# Nanobody substitutions against endosialidase

Target, endosialidase from Eubacteriales: MSVVKELIRTDQDGTISFGNYELTKKTKLTDYEFKGDLYKIKTYNEITRLEKNDNLLYESVPGTAVTELDVNDTKVSYKISGNGNVSVTMGMQDDTEYRVVIDGVVAGHIKTSMGGKLSFSVELTEGKEAAVEIDVVG

Starting nanobody, numbered sequentially along the chain: QVQLQESGGGLVQAGGSLRLSCVASGRTDSSWKRVWFRQAPGKERKFVAAILDDFTVYAESVKGRFTISRDNAKNTVHLQMNSLKPEDTAVYYCHSFLSGSDDDYWGKGTQVTVSS

All structures and effects on binding are computed estimates, and none has been tested experimentally.

## Ser101 to Glu

Ser101 to Glu in CDR3 vs. the incumbent, here the starting nanobody: weaker predicted binding. The serine only grazes target Lys42, Arg49 and Glu51. Glutamate might seem suited to the two basic residues, but the candidate has no reliable bound model, so the cause of the loss is unclear.

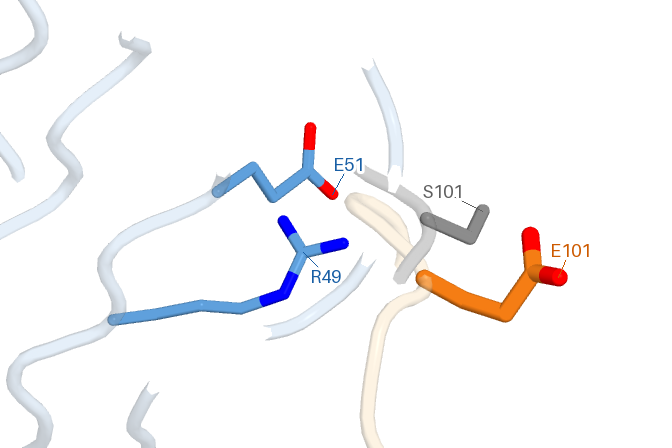
Ser101 to Glu beside target Arg49 and Glu51, with the old side chain gray, the new one orange and target residues blue. Throughout, dashed lines are the polar contacts of just the one model drawn; only those that persist from model to model count as bonds in the text.

## Val57 to Ala

The Val57 to Ala candidate is predicted to bind more weakly than the incumbent. This CDR2 valine rests against target Ser87 and Ser121, both in strands. With alanine, the nanobody cannot be placed with confidence. Removing two methyl groups probably leaves too little side chain to cover that surface.

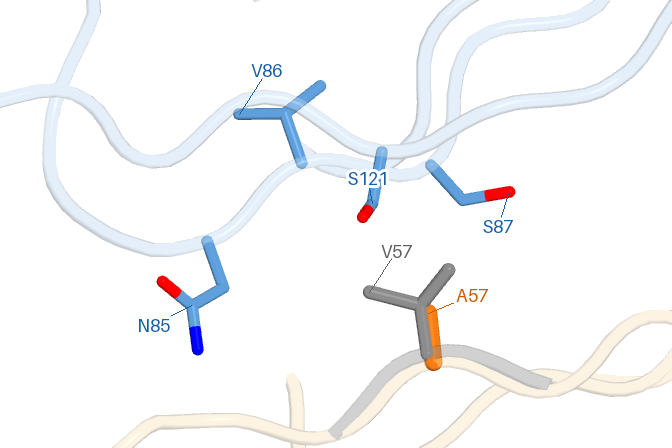
Val57 to Ala in superimposed models, with target Asn85, Val86, Ser87 and Ser121.

## Ser101 to Asp

With Ser101 to Asp, the binder outperforms the incumbent in prediction, and the substitution is carried forward. The contacts do not explain why. Where serine brushes the target, aspartate makes no consistent contact, while binder Phe97 loses its packing on target Glu59 and binder Asp102 its salt bridge to target Lys40. Since glutamate fares worse here, negative charge alone is not enough; the shorter side chain may suit the loop's shape.

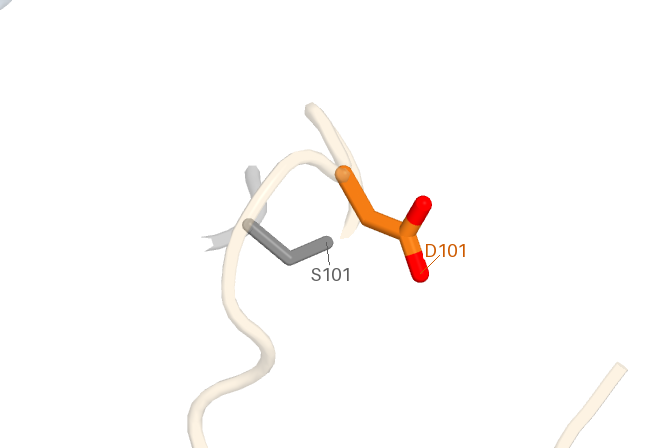
Ser101 to Asp in superimposed models, with no target residue near enough to draw.

## Phe97 to His

Phe97 to His in CDR3 is predicted to be weaker than the incumbent. Phenylalanine lies against target Ile47 and Val61, whereas histidine packs and hydrogen bonds with target Lys42 and Arg49. The new polar contacts apparently do not make up for the hydrophobic ones given up.

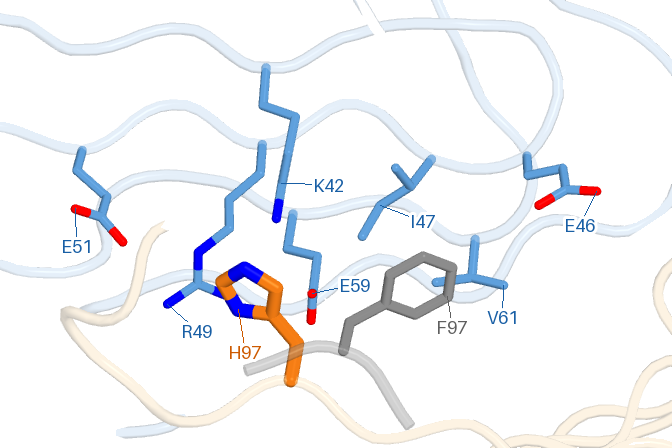
Phe97 to His among target Lys42, Glu46, Ile47, Arg49, Glu51, Glu59 and Val61.

## Asp101 to Arg

The Asp101 to Arg candidate binds far more weakly than the incumbent, by prediction. Aspartate has no stable partner to lose, yet arginine leaves the complex without a dependable model. A long, positive side chain may be unwelcome in a loop that faces target Lys42 and Arg49.

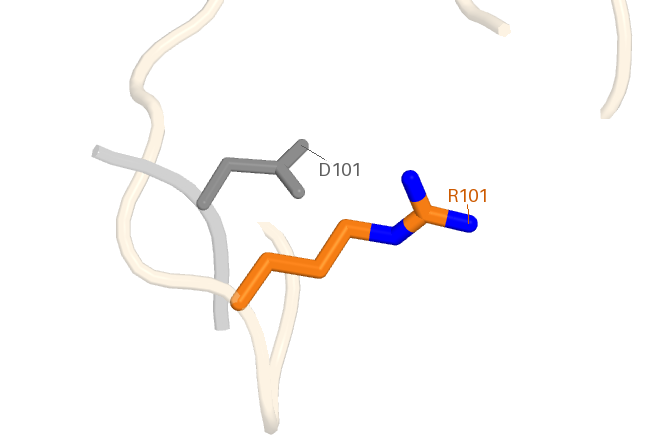
Asp101 to Arg, with no target residue within drawing distance.

## Leu52 to Arg and Leu98 to Ile

With Leu52 to Arg in CDR2 and Leu98 to Ile in CDR3, the binder is predicted to underperform the incumbent by a wide margin. Leu52 sits against target Thr89, and Leu98 just reaches target Lys42. No convincing binding mode emerges for the candidate. Added charge at 52 or a branch next to the backbone at 98 could be responsible, but neither is tested alone.

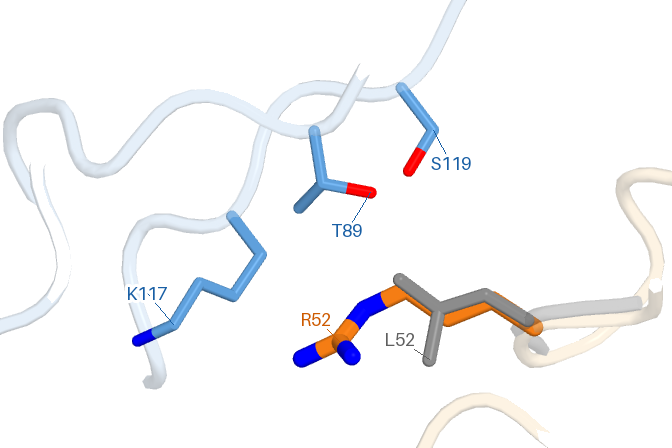
Leu52 to Arg near target Thr89, Lys117 and Ser119.

## Asp104 to Thr

Asp104 to Thr in CDR3 vs. the incumbent: much weaker predicted binding. The aspartate forms salt bridges with target Lys26 and Lys42. Neutral threonine cannot form them, and the candidate's placement becomes uncertain, which suggests that these charge pairs help hold CDR3 in its present arrangement.

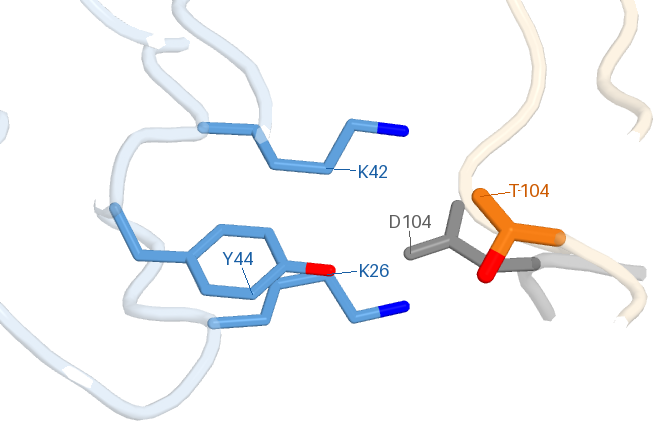
Asp104 to Thr with target Lys26, Lys42 and Tyr44.

## Phe55 to Val

The Phe55 to Val candidate is predicted to bind more tightly, and it becomes the incumbent. This CDR2 phenylalanine covers target Ser119, Phe120 and Ser121; valine keeps the first two. Elsewhere, binder Lys33 gains packing on target Ser87, and binder Glu60 is no longer close to the like-charged target Glu123. The smaller side chain may let the nanobody settle more comfortably against the strands.

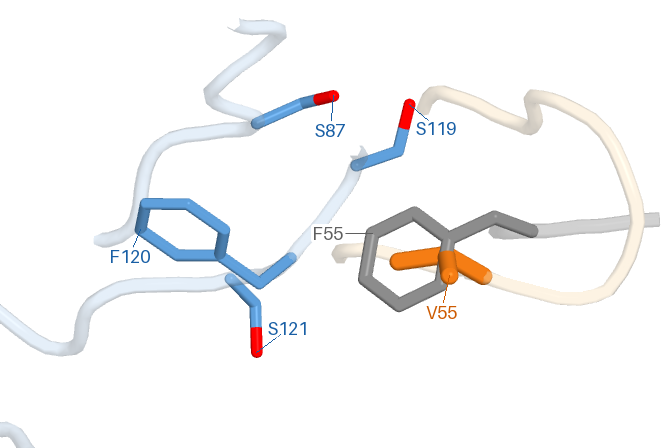
Phe55 to Val with target Ser87, Ser119, Phe120 and Ser121.

## Lys33 to Met

With Lys33 to Met in CDR1, the binder is expected to underperform the incumbent. Lysine forms a salt bridge with target Glu59, packs against target Val61 and Ser87, and hydrogen bonds to target Thr89 and Ser87, including the latter's backbone. Methionine has a similar reach but no amino group, and keeps only the Val61 contact. Binder Phe37 also comes away from target Val61, and binder Leu52 from target Thr89. The polar network appears to be lost with nothing to replace it.

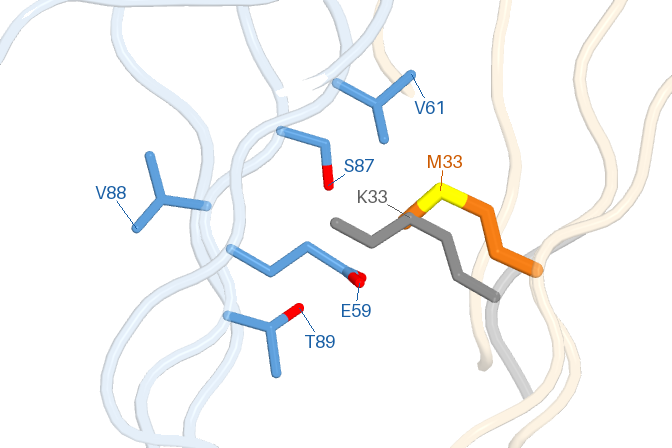
Lys33 to Met among target Glu59, Val61, Ser87, Val88 and Thr89.

## Lys33 to Asn

Lys33 to Asn is predicted to be weaker than the incumbent. Asparagine is polar but short and uncharged, and lysine's network shrinks to a glancing contact with target Glu59. Binder Phe37 and Leu52 lose the same contacts as with methionine, and binder Val57 leaves target Ser121. Binder Ser99 gains a hydrogen bond to target Glu59, while binder Glu44 and Leu52 now meet target Thr24 and Ser87, respectively, but these gains seem insufficient.

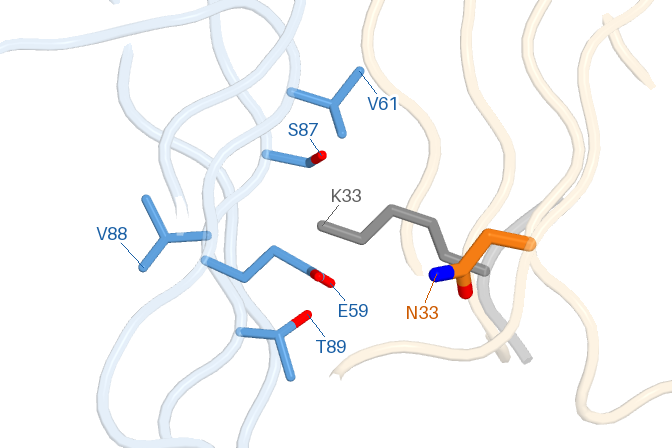
Lys33 to Asn among target Glu59, Val61, Ser87, Val88 and Thr89.

## Gly100 to Thr

The Gly100 to Thr candidate has far weaker predicted binding than the incumbent. Both residues only skim target Arg49 and Glu51, and the one contact lost is between binder Leu52 and target Thr89, which hardly explains so large a drop. Glycine may permit a CDR3 backbone shape that branched threonine resists.

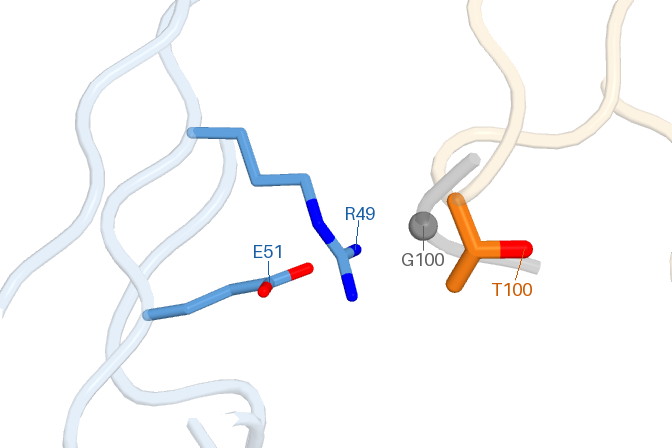
Gly100 to Thr beside target Arg49 and Glu51.

## Lys33 to Met and Ser99 to Pro

With Lys33 to Met in CDR1 and Ser99 to Pro in CDR3, the binder is predicted to outperform the incumbent by far, and both are carried forward. Methionine gives up the lysine network and only brushes target Ser87 and Thr89. Ser99 grazes target Arg49, whereas proline lies lightly against target Leu56, Glu59, Thr89 and Lys117. Target Glu59 gains a hydrogen bond from the backbone of binder Gly100 and packing from binder Phe97, and binder Glu44 meets target Thr24. Binder Phe37 and Leu52 again lose their contacts with target Val61 and Thr89, and binder Asp104 loses its salt bridge to target Lys26.

Methionine alone is predicted to weaken the same incumbent, so adding proline makes the difference, perhaps by setting CDR3 in a shape that gives Glu59 new partners. Proline is not tested alongside Lys33, so whether it needs methionine is unknown.

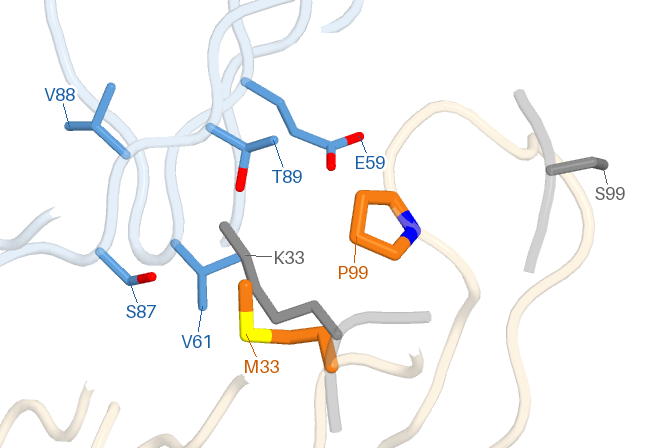
Lys33 to Met and Ser99 to Pro, with target Glu59, Val61, Ser87, Val88 and Thr89.

## Asp104 to Arg

Asp104 to Arg vs. the incumbent: weaker predicted binding. The aspartate now makes only marginal contact with target Lys26. Arginine forms a salt bridge with target Glu59 but comes close to the positive target Arg49. Although the binder's Gly100 backbone gains a hydrogen bond to Arg49, binder Phe97 loses packing on target Ile47 and Glu59, and binder Val55 on target Ser119. Repulsion and disturbed packing probably outweigh the new bonds.

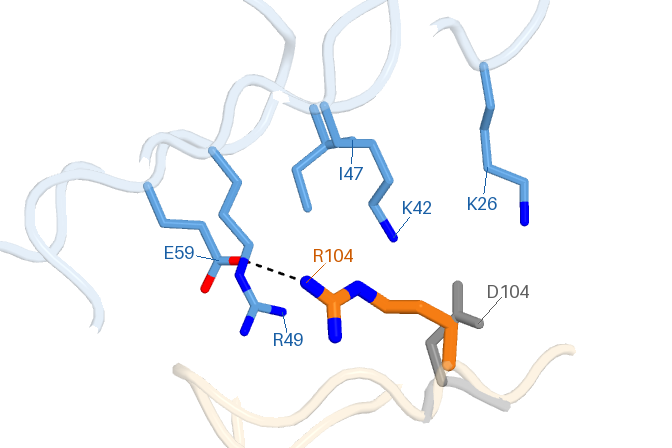
Asp104 to Arg among target Lys26, Lys42, Ile47, Arg49 and Glu59.

## Gly100 to Glu

The Gly100 to Glu candidate is predicted to bind much more weakly than the incumbent. Glycine's backbone hydrogen bonds to target Glu59, and with glutamate there is no trustworthy model of the complex. Charge repulsion could contribute, but neutral threonine also fares badly, so a need for glycine's small size or flexibility better fits both results.

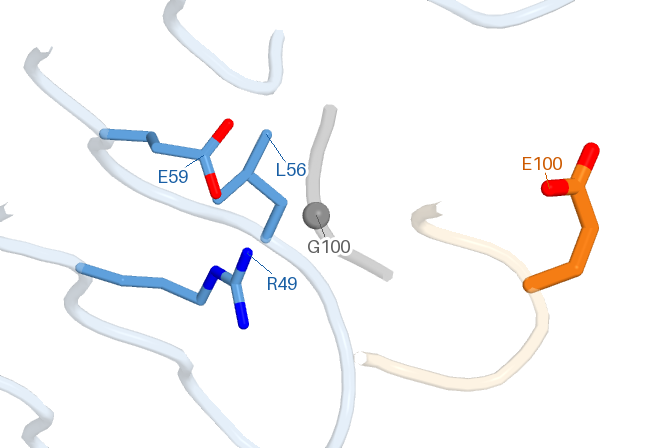
Gly100 to Glu in superimposed models, with target Arg49, Leu56 and Glu59.

## Phe97 to His

With Phe97 to His in the current background, the binder is predicted to perform like the incumbent, which stays in place. Phenylalanine's packing on target Ile47, Glu59 and Val61 gives way to a hydrogen bond with Glu59. Binder Met33 picks up target Val61, and binder Asp102 gains a salt bridge to target Lys28. These gains may offset the lost packing, which would explain why the substitution costs less than it does earlier.

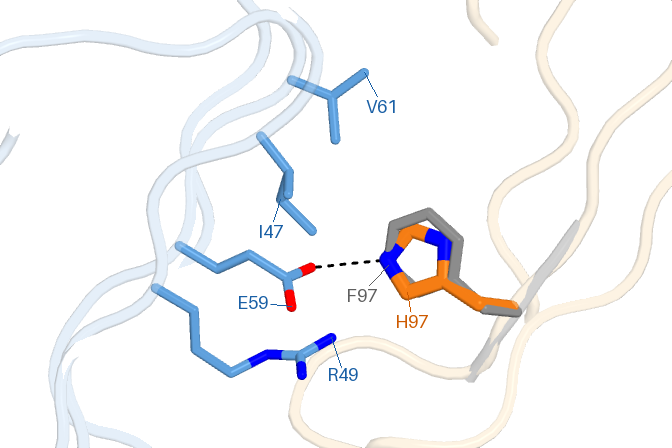
Phe97 to His with target Ile47, Arg49, Glu59 and Val61.

## Final design

The best design carries Lys33 to Met, Phe55 to Val, Ser99 to Pro and Ser101 to Asp. It has a confidently modeled interface and is predicted to bind far better than the starting nanobody.

Final sequence: QVQLQESGGGLVQAGGSLRLSCVASGRTDSSWMRVWFRQAPGKERKFVAAILDDVTVYAESVKGRFTISRDNAKNTVHLQMNSLKPEDTAVYYCHSFLPGDDDDYWGKGTQVTVSS

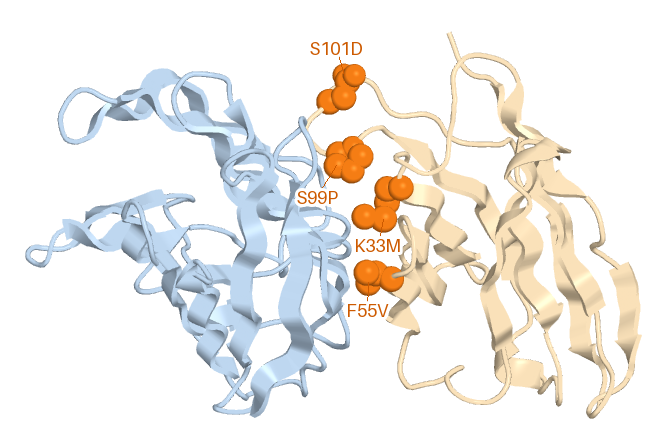
The final complex, with the target pale blue, the binder pale orange and side chains that differ from the start shown as orange spheres.

## What the target wants from a binder

The predictions favor hydrophobic cover for target Ile47, Val61 and Pro62, supplied by binder Phe97, Val35 and Phe47, though histidine is tolerated at 97 in the final background. Along the target surface at Asn85 to Ser87 and Ser119 to Ser121, they favor valines at binder positions 55 and 57 over phenylalanine and alanine, respectively.

Several other contacts persist but are not probed by substitution. Target Glu46 forms a salt bridge with binder Arg45 and packs against binder Phe37 and Trp106. Target Asn85 hydrogen bonds with binder Glu60 and the Tyr58 backbone, and target Glu123 pairs with binder Lys63.

In CDR3, the models favor Pro99, tested only with Met33, followed by a glycine at 100 whose backbone reaches target Glu59. An acidic stretch then faces the target's basic patch: the binder's Asp101 backbone hydrogen bonds to target Arg49, and binder Asp102 forms salt bridges with target Lys42 and Arg49.

The predictions argue against adding a side chain at binder position 100, placing a long charged residue at 101, replacing Asp104 with threonine or arginine, or removing Lys33 without giving target Glu59 a suitable new partner.